Stepwise replacements in a minibinder against V-type ATP synthase subunit E

The target is V-type ATP synthase subunit E from Levyella massiliensis.

Target sequence: MAQLEQITEQIRKDAKQQAEAIHADAQKKLNEERQQALEEAQKKANAIIEHAKRQKGAIQDRVLAETERKERNACLAAKQDLVRRVFEEAEEKLRHPDPAKVKAILEEYLRENPLEEGGVVELPEGFPALSDASVPVEYASDLVSGFRIRKNGMRENFDFPEIMHYLRQSLEQEVLQAMMEGEE

Starting binder: MFSKKQKEKLQKRLEKKMRKELGPKDDDDDDGKSISLLTALILIIAEAIADAAKDEAEEKKKKKK

All structures here are modelled, and every effect on binding is a computational judgment of the predicted interface, not a measurement.

Each step modifies the template, the best binder so far, and is compared with it. We begin with A48L+D51A+A53P in the binder's second helix. A48 sits against target K93 and L94, D51 grazes K93, and A53 meets V86 and M179. Predicted affinity is far lower. The binder shifts, L48 lies against target E89, A90 and K93, and neither A51 nor P53 holds a contact. A proline inside a helix is the obvious suspect, though the larger leucine could also displace the binder.

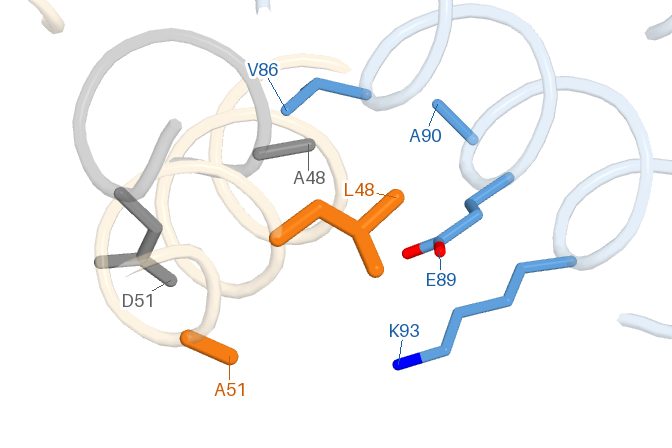
A48L and D51A near target V86, E89, A90 and K93, with the old binder overlaid on the new pose, old side chains gray, new ones orange and target residues blue. Here and below, any dashes link polar atoms that lie close in one sampled model; a bond that most other predictions lack is treated as absent in the text.

Step 2 is Q6M+A57S. Q6, in the first helix, only brushes target E181 and G182, and A57, in the second, only brushes M179. The predicted effect is negative. Neither new residue engages the target, and binder K9 loses its salt bridge to target E181. Such marginal positions offer no clear explanation.

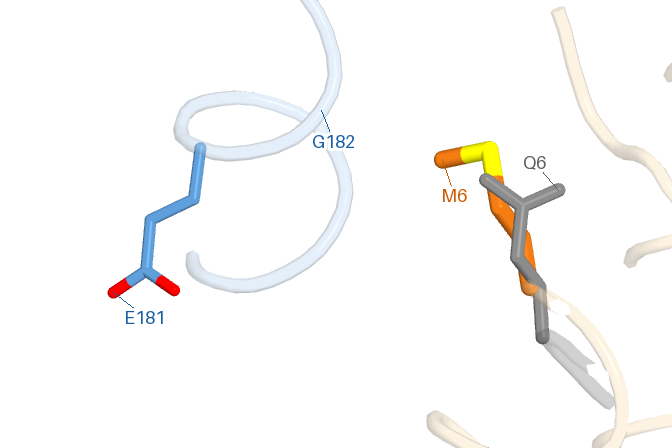
Q6M beside target E181 and G182.

In A40V+I44D, both original residues rest on target I105, and I44 also reaches F160. The pair is predicted to be damaging. V40 keeps I105, while D44 gives up both hydrophobic partners for a salt bridge with target K101. That charge pair probably cannot repay the lost nonpolar contact.

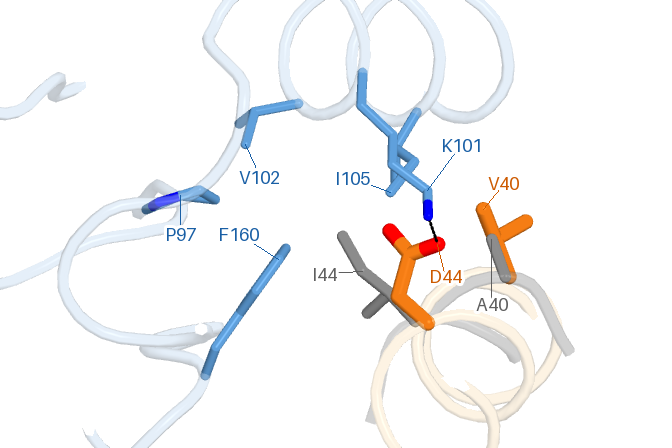
A40V and I44D with target K101, I105 and F160.

K9N+L37I replaces the lysine paired with target E181 and a second-helix leucine lying against Y109, F147 and F158. Predicted affinity is about the same, and the template stays. N9 makes no lasting contact, while I37 keeps all the leucine's partners. The K9 salt bridge therefore looks dispensable.

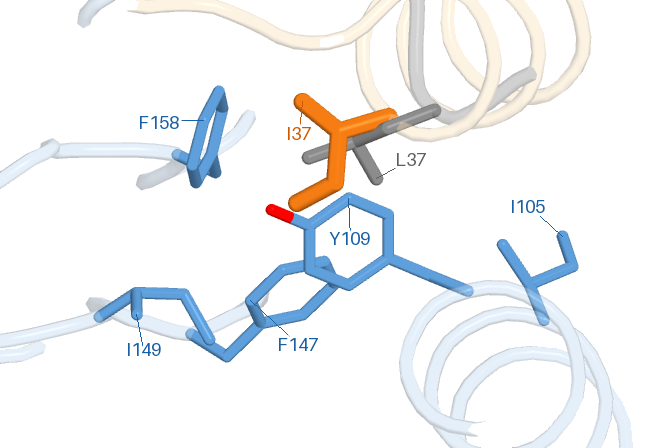
L37I among target Y109, F147 and F158.

Step 5 tries M18F+L41S+I49L. M18 touches target L167 and L171, L41 touches F158 and F160, and I49 touches F87, A90 and M164. Predicted affinity is lower. F18 and L49 keep the old partners, with L49 adding L171, but S41 retains only F160. A small polar residue on this aromatic patch is the likeliest cost, though it is not tested alone.

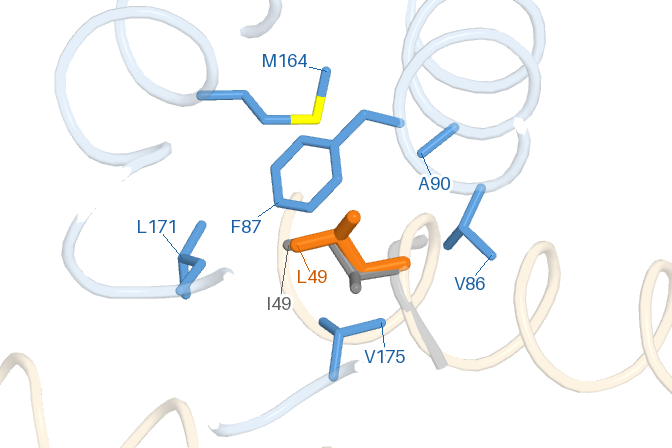
I49L with target F87, A90, M164 and L171.

E21M+L37M changes a residue in each helix: E21 lies against target L167, and L37 against Y109, F147 and F158. The predicted effect is positive, and this becomes the template. M21 touches target S170 as well as L167, and M37 trades F147 for I105. Methionine plausibly suits a leucine neighbor better than glutamate does, but either replacement could be responsible.

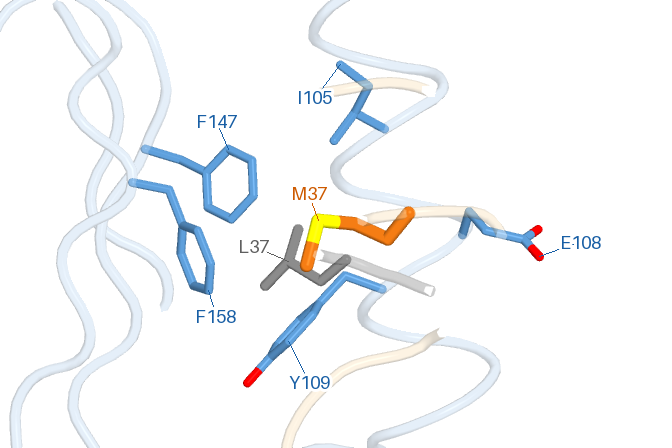
L37M with target I105, Y109, F147 and F158.

Next comes E47Q+A52E. E47 forms a salt bridge with target K101, and A52 nestles against V86, E89 and A90. The combination is predicted to be severely damaging. Q47 loses touch with the target. E52 pairs with target K93, but leaves A90 and puts its negative charge close to E89. The lost bridge, repulsion and crowding may all contribute.

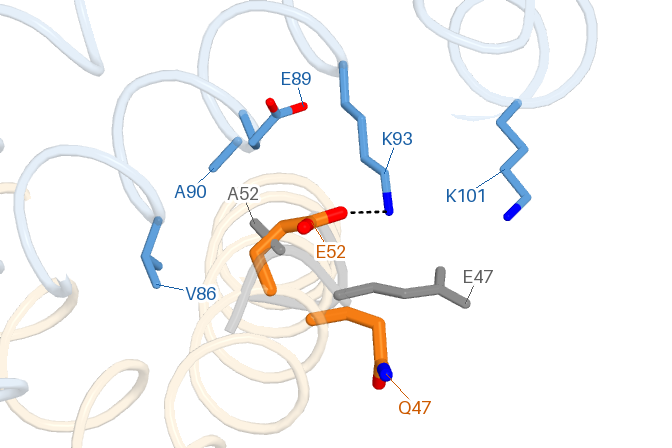
E47Q and A52E with target V86, E89, A90, K93 and K101.

Step 8 is I45F+A53L. In the template, I45 contacts target L94 and I163, and A53 contacts V86 and M179. Predicted affinity is higher, and both replacements are carried forward. F45 spans target L94, F160, I163, M164 and L167, whereas L53 touches only V86. The ring seems to fill a hydrophobic hollow more completely, which makes it the more likely contributor of the two.

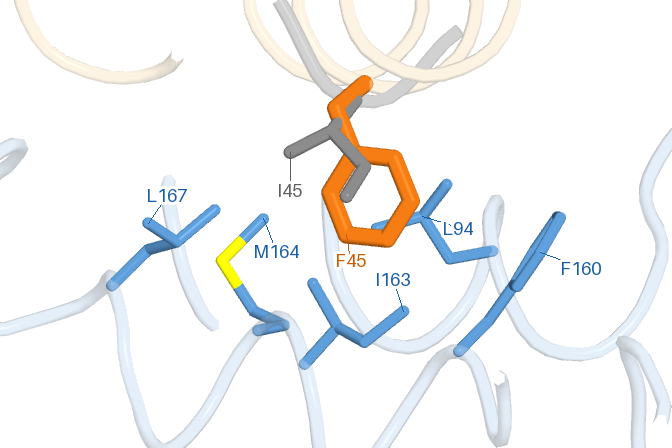
I45F among target L94, F160, I163, M164 and L167.

D26Y+S34N+S36P alters the region where the binder turns from one helix into the next. D26 has no stable partner, S34 makes a backbone hydrogen bond with target E112, and S36 hydrogen bonds to E108 and E112. The set is predicted to be advantageous and joins the template.

Y26 now lies against target N157, F158 and I163 and hydrogen bonds to the N157 backbone. N34 bonds to target N113, and P36 rests on E108. The tyrosine plausibly extends the hydrophobic interface, and proline is easier to accommodate near the start of a helix than in its middle.

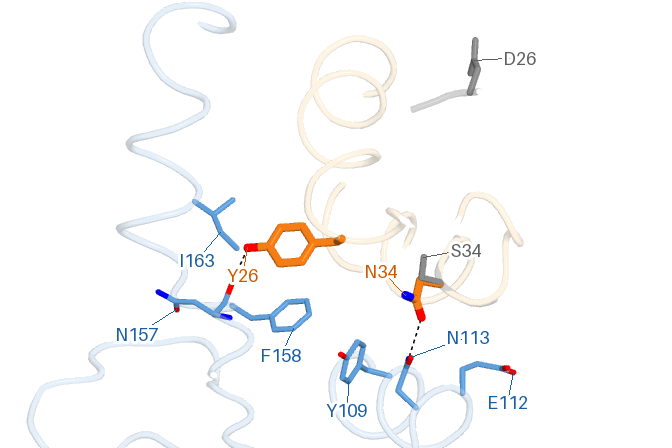
D26Y and S34N with target E112, N113, N157, F158 and I163, the old binder overlaid on the new pose.

Step 10 is M1A+R13Y. The terminal M1 touches target L82, and R13, in the first helix, forms salt bridges with E174 and E181. Predicted affinity is much lower. A1 makes no contact, and Y13 leans on target L171 and E174 with no charge to offer. Binder L10 and L14 also lose target V175, suggesting that the arginine may help hold this helix in place.

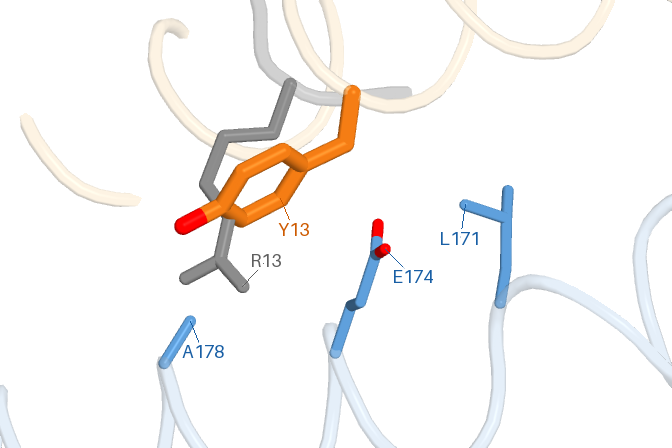
R13Y with target L171, E174 and A178, the old binder overlaid on the new pose.

For A40L+A57K, A40 rests on target I105 and A57 has no steady partner. The predicted effect is strongly negative. L40 reaches target A104 and E108 as well as I105, while K57 finds nothing. Far away, binder M1, F2 and L10 lose their contacts. A bulkier residue at 40 may wedge the binder out of its seat.

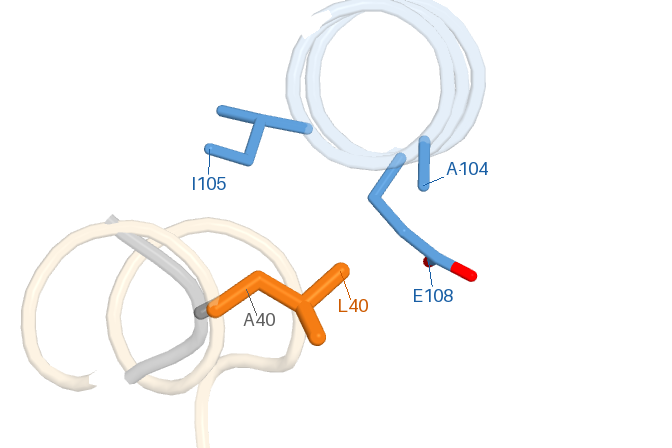
A40L against target A104, I105 and E108.

Step 12 combines A40L with E56V. A40 again starts against target I105, while E56 touches L82, V86 and E89 and forms a salt bridge with R85. Here too, predicted affinity is far lower. L40 meets target A104 and I105, and V56 touches R85 and V86 without the charge pair. The same contacts vanish at the binder's N terminus. A40L is common to both steps, which strengthens the suspicion that this position has little room.

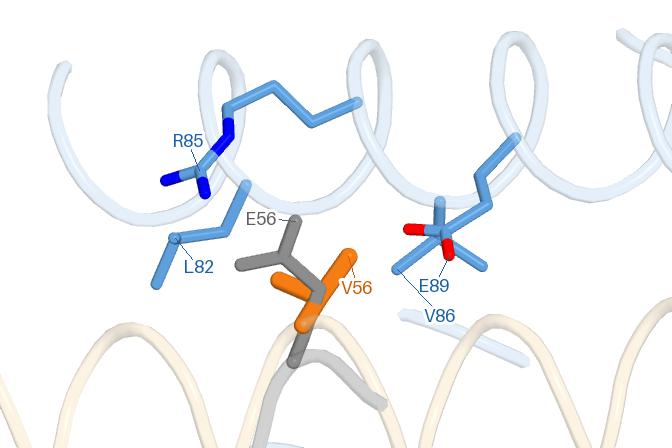
E56V with target L82, R85, V86 and E89.

I49L+E56V+A57K takes in I49, which contacts target F87 and M164, the R85 partner E56, and the unengaged A57. These replacements are predicted to be damaging. L49 moves over to target V175, V56 again lacks the salt bridge, and K57 reaches M179 and the backbone of A178. The lysine's new contacts apparently do not make up for what is lost at 49 and 56.

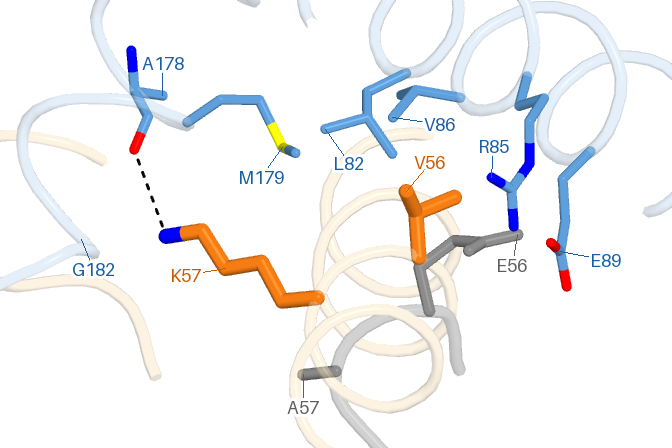
E56V and A57K with target R85, V86, A178 and M179.

Step 14 is Y26G+L41V. Y26 engages target N157, F158 and I163, and L41 sits against I105, F160 and I163. The predicted effect is negative. G26 has no contact, V41 merely skims target F158 and F160, and binder N34 and P36 lose their partners too. Both replacements remove bulk from the same hydrophobic patch, which probably loosens this end of the interface.

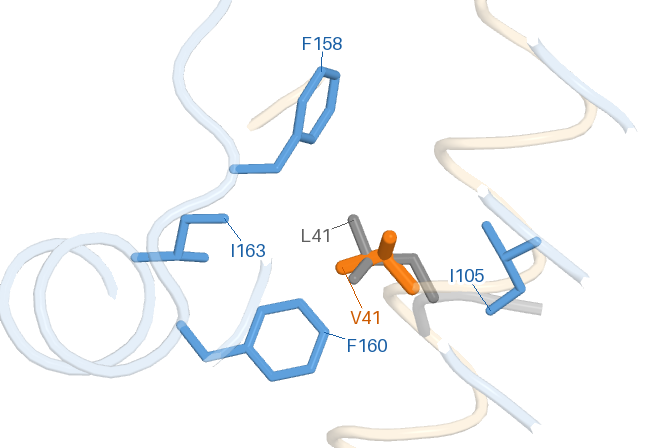
L41V with target I105, F158, F160 and I163.

D55E+E56V+E58A edits an acidic stretch of the second helix. D55 pairs with target K93 and E56 with R85, both close to the like-charged E89, while E58 has no partner. Predicted affinity falls sharply. E55 keeps the K93 bridge, V56 loses the R85 bridge, and A58 stays out of contact. Binder R13 also loses target E181. The local changes do not readily explain so large an effect.

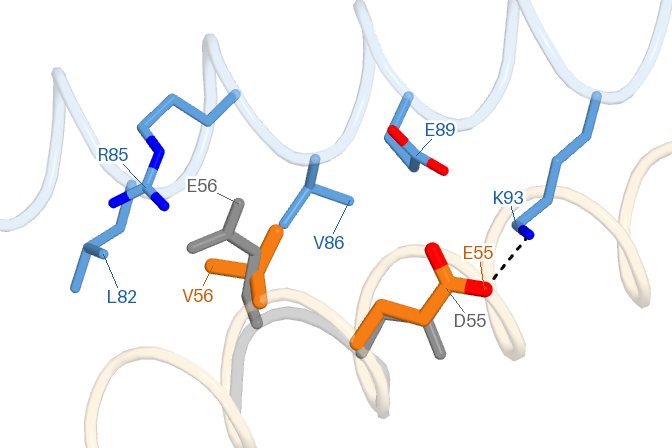
D55E and E56V with target R85, V86, E89 and K93.

In R19Y+I44L+E56V, R19 has no lasting target contact, I44 touches K101, I105 and F160, and E56 pairs with R85. The set is predicted to be tolerated, with no real gain, so the template is kept. Y19 stays free and L44 preserves the isoleucine's contacts. V56 cannot pair with target R85, but binder E59 now does, which may compensate. E56 is thus not indispensable in the predictions.

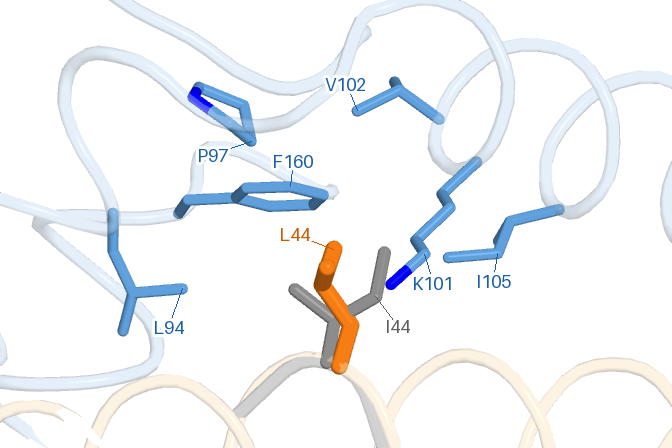
I44L with target K101, I105 and F160.

Step 17 is M18V+I49M. M18 lies against target L167 and L171, and I49 against F87 and M164. The predicted effect is strongly negative. The binder cannot be placed reliably, so there are no new contacts to interpret. Shortening one core side chain while reshaping another may spoil the fit, but that is conjecture.

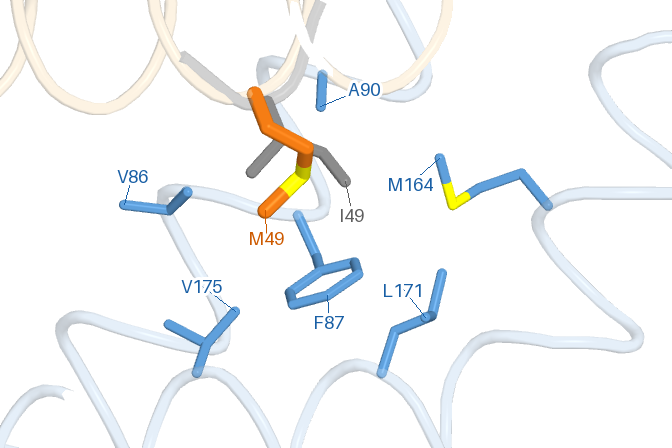
I49M near target F87, A90, M164 and L171, in an uncertain pose.

The best design is the template from step 9, carrying E21M+D26Y+S34N+S36P+L37M+I45F+A53L. Its predicted affinity is far higher than that of the starting binder, and its interface is modelled with confidence.

Final binder: MFSKKQKEKLQKRLEKKMRKMLGPKYDDDDDGKNIPMLTALILIFAEAIADALKDEAEEKKKKKK

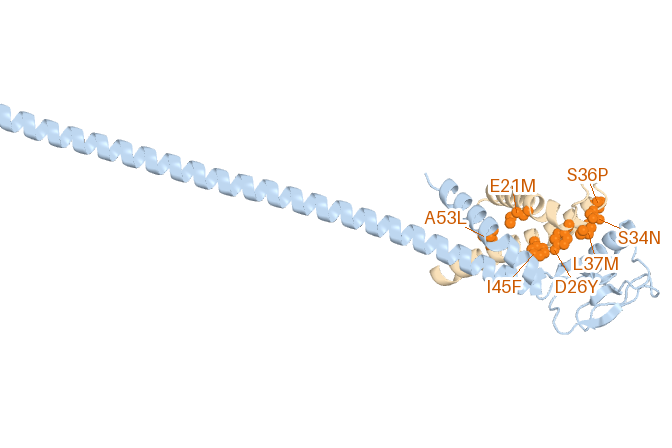
The final complex, with the target pale blue, the binder pale orange and side chains that differ from the start as orange spheres.

The predictions favor a continuous hydrophobic face across both binder helices. At its center, F45 covers target L94, F160, I163, M164 and L167, flanked by leucine at 41, isoleucine or leucine at 44, and isoleucine at 49. From the first helix, L14, M18, M21 and L22 follow the target surface from I163 to V175. Near the turn, the favored design has tyrosine at 26 and methionine at 37 against target F158. Positions 40, 48 and 52 appear best left as alanine.

Around this core, the predictions favor complementary charges: binder R13 for target E174 and E181, E47 for K101, D55 for K93, and an acid near 56 for R85. They disfavor small or polar residues at 41, aspartate at 44, extra bulk at 40 and proline in the middle of the second helix. Since all these replacements were made in combination, the preferences at individual positions remain inferences.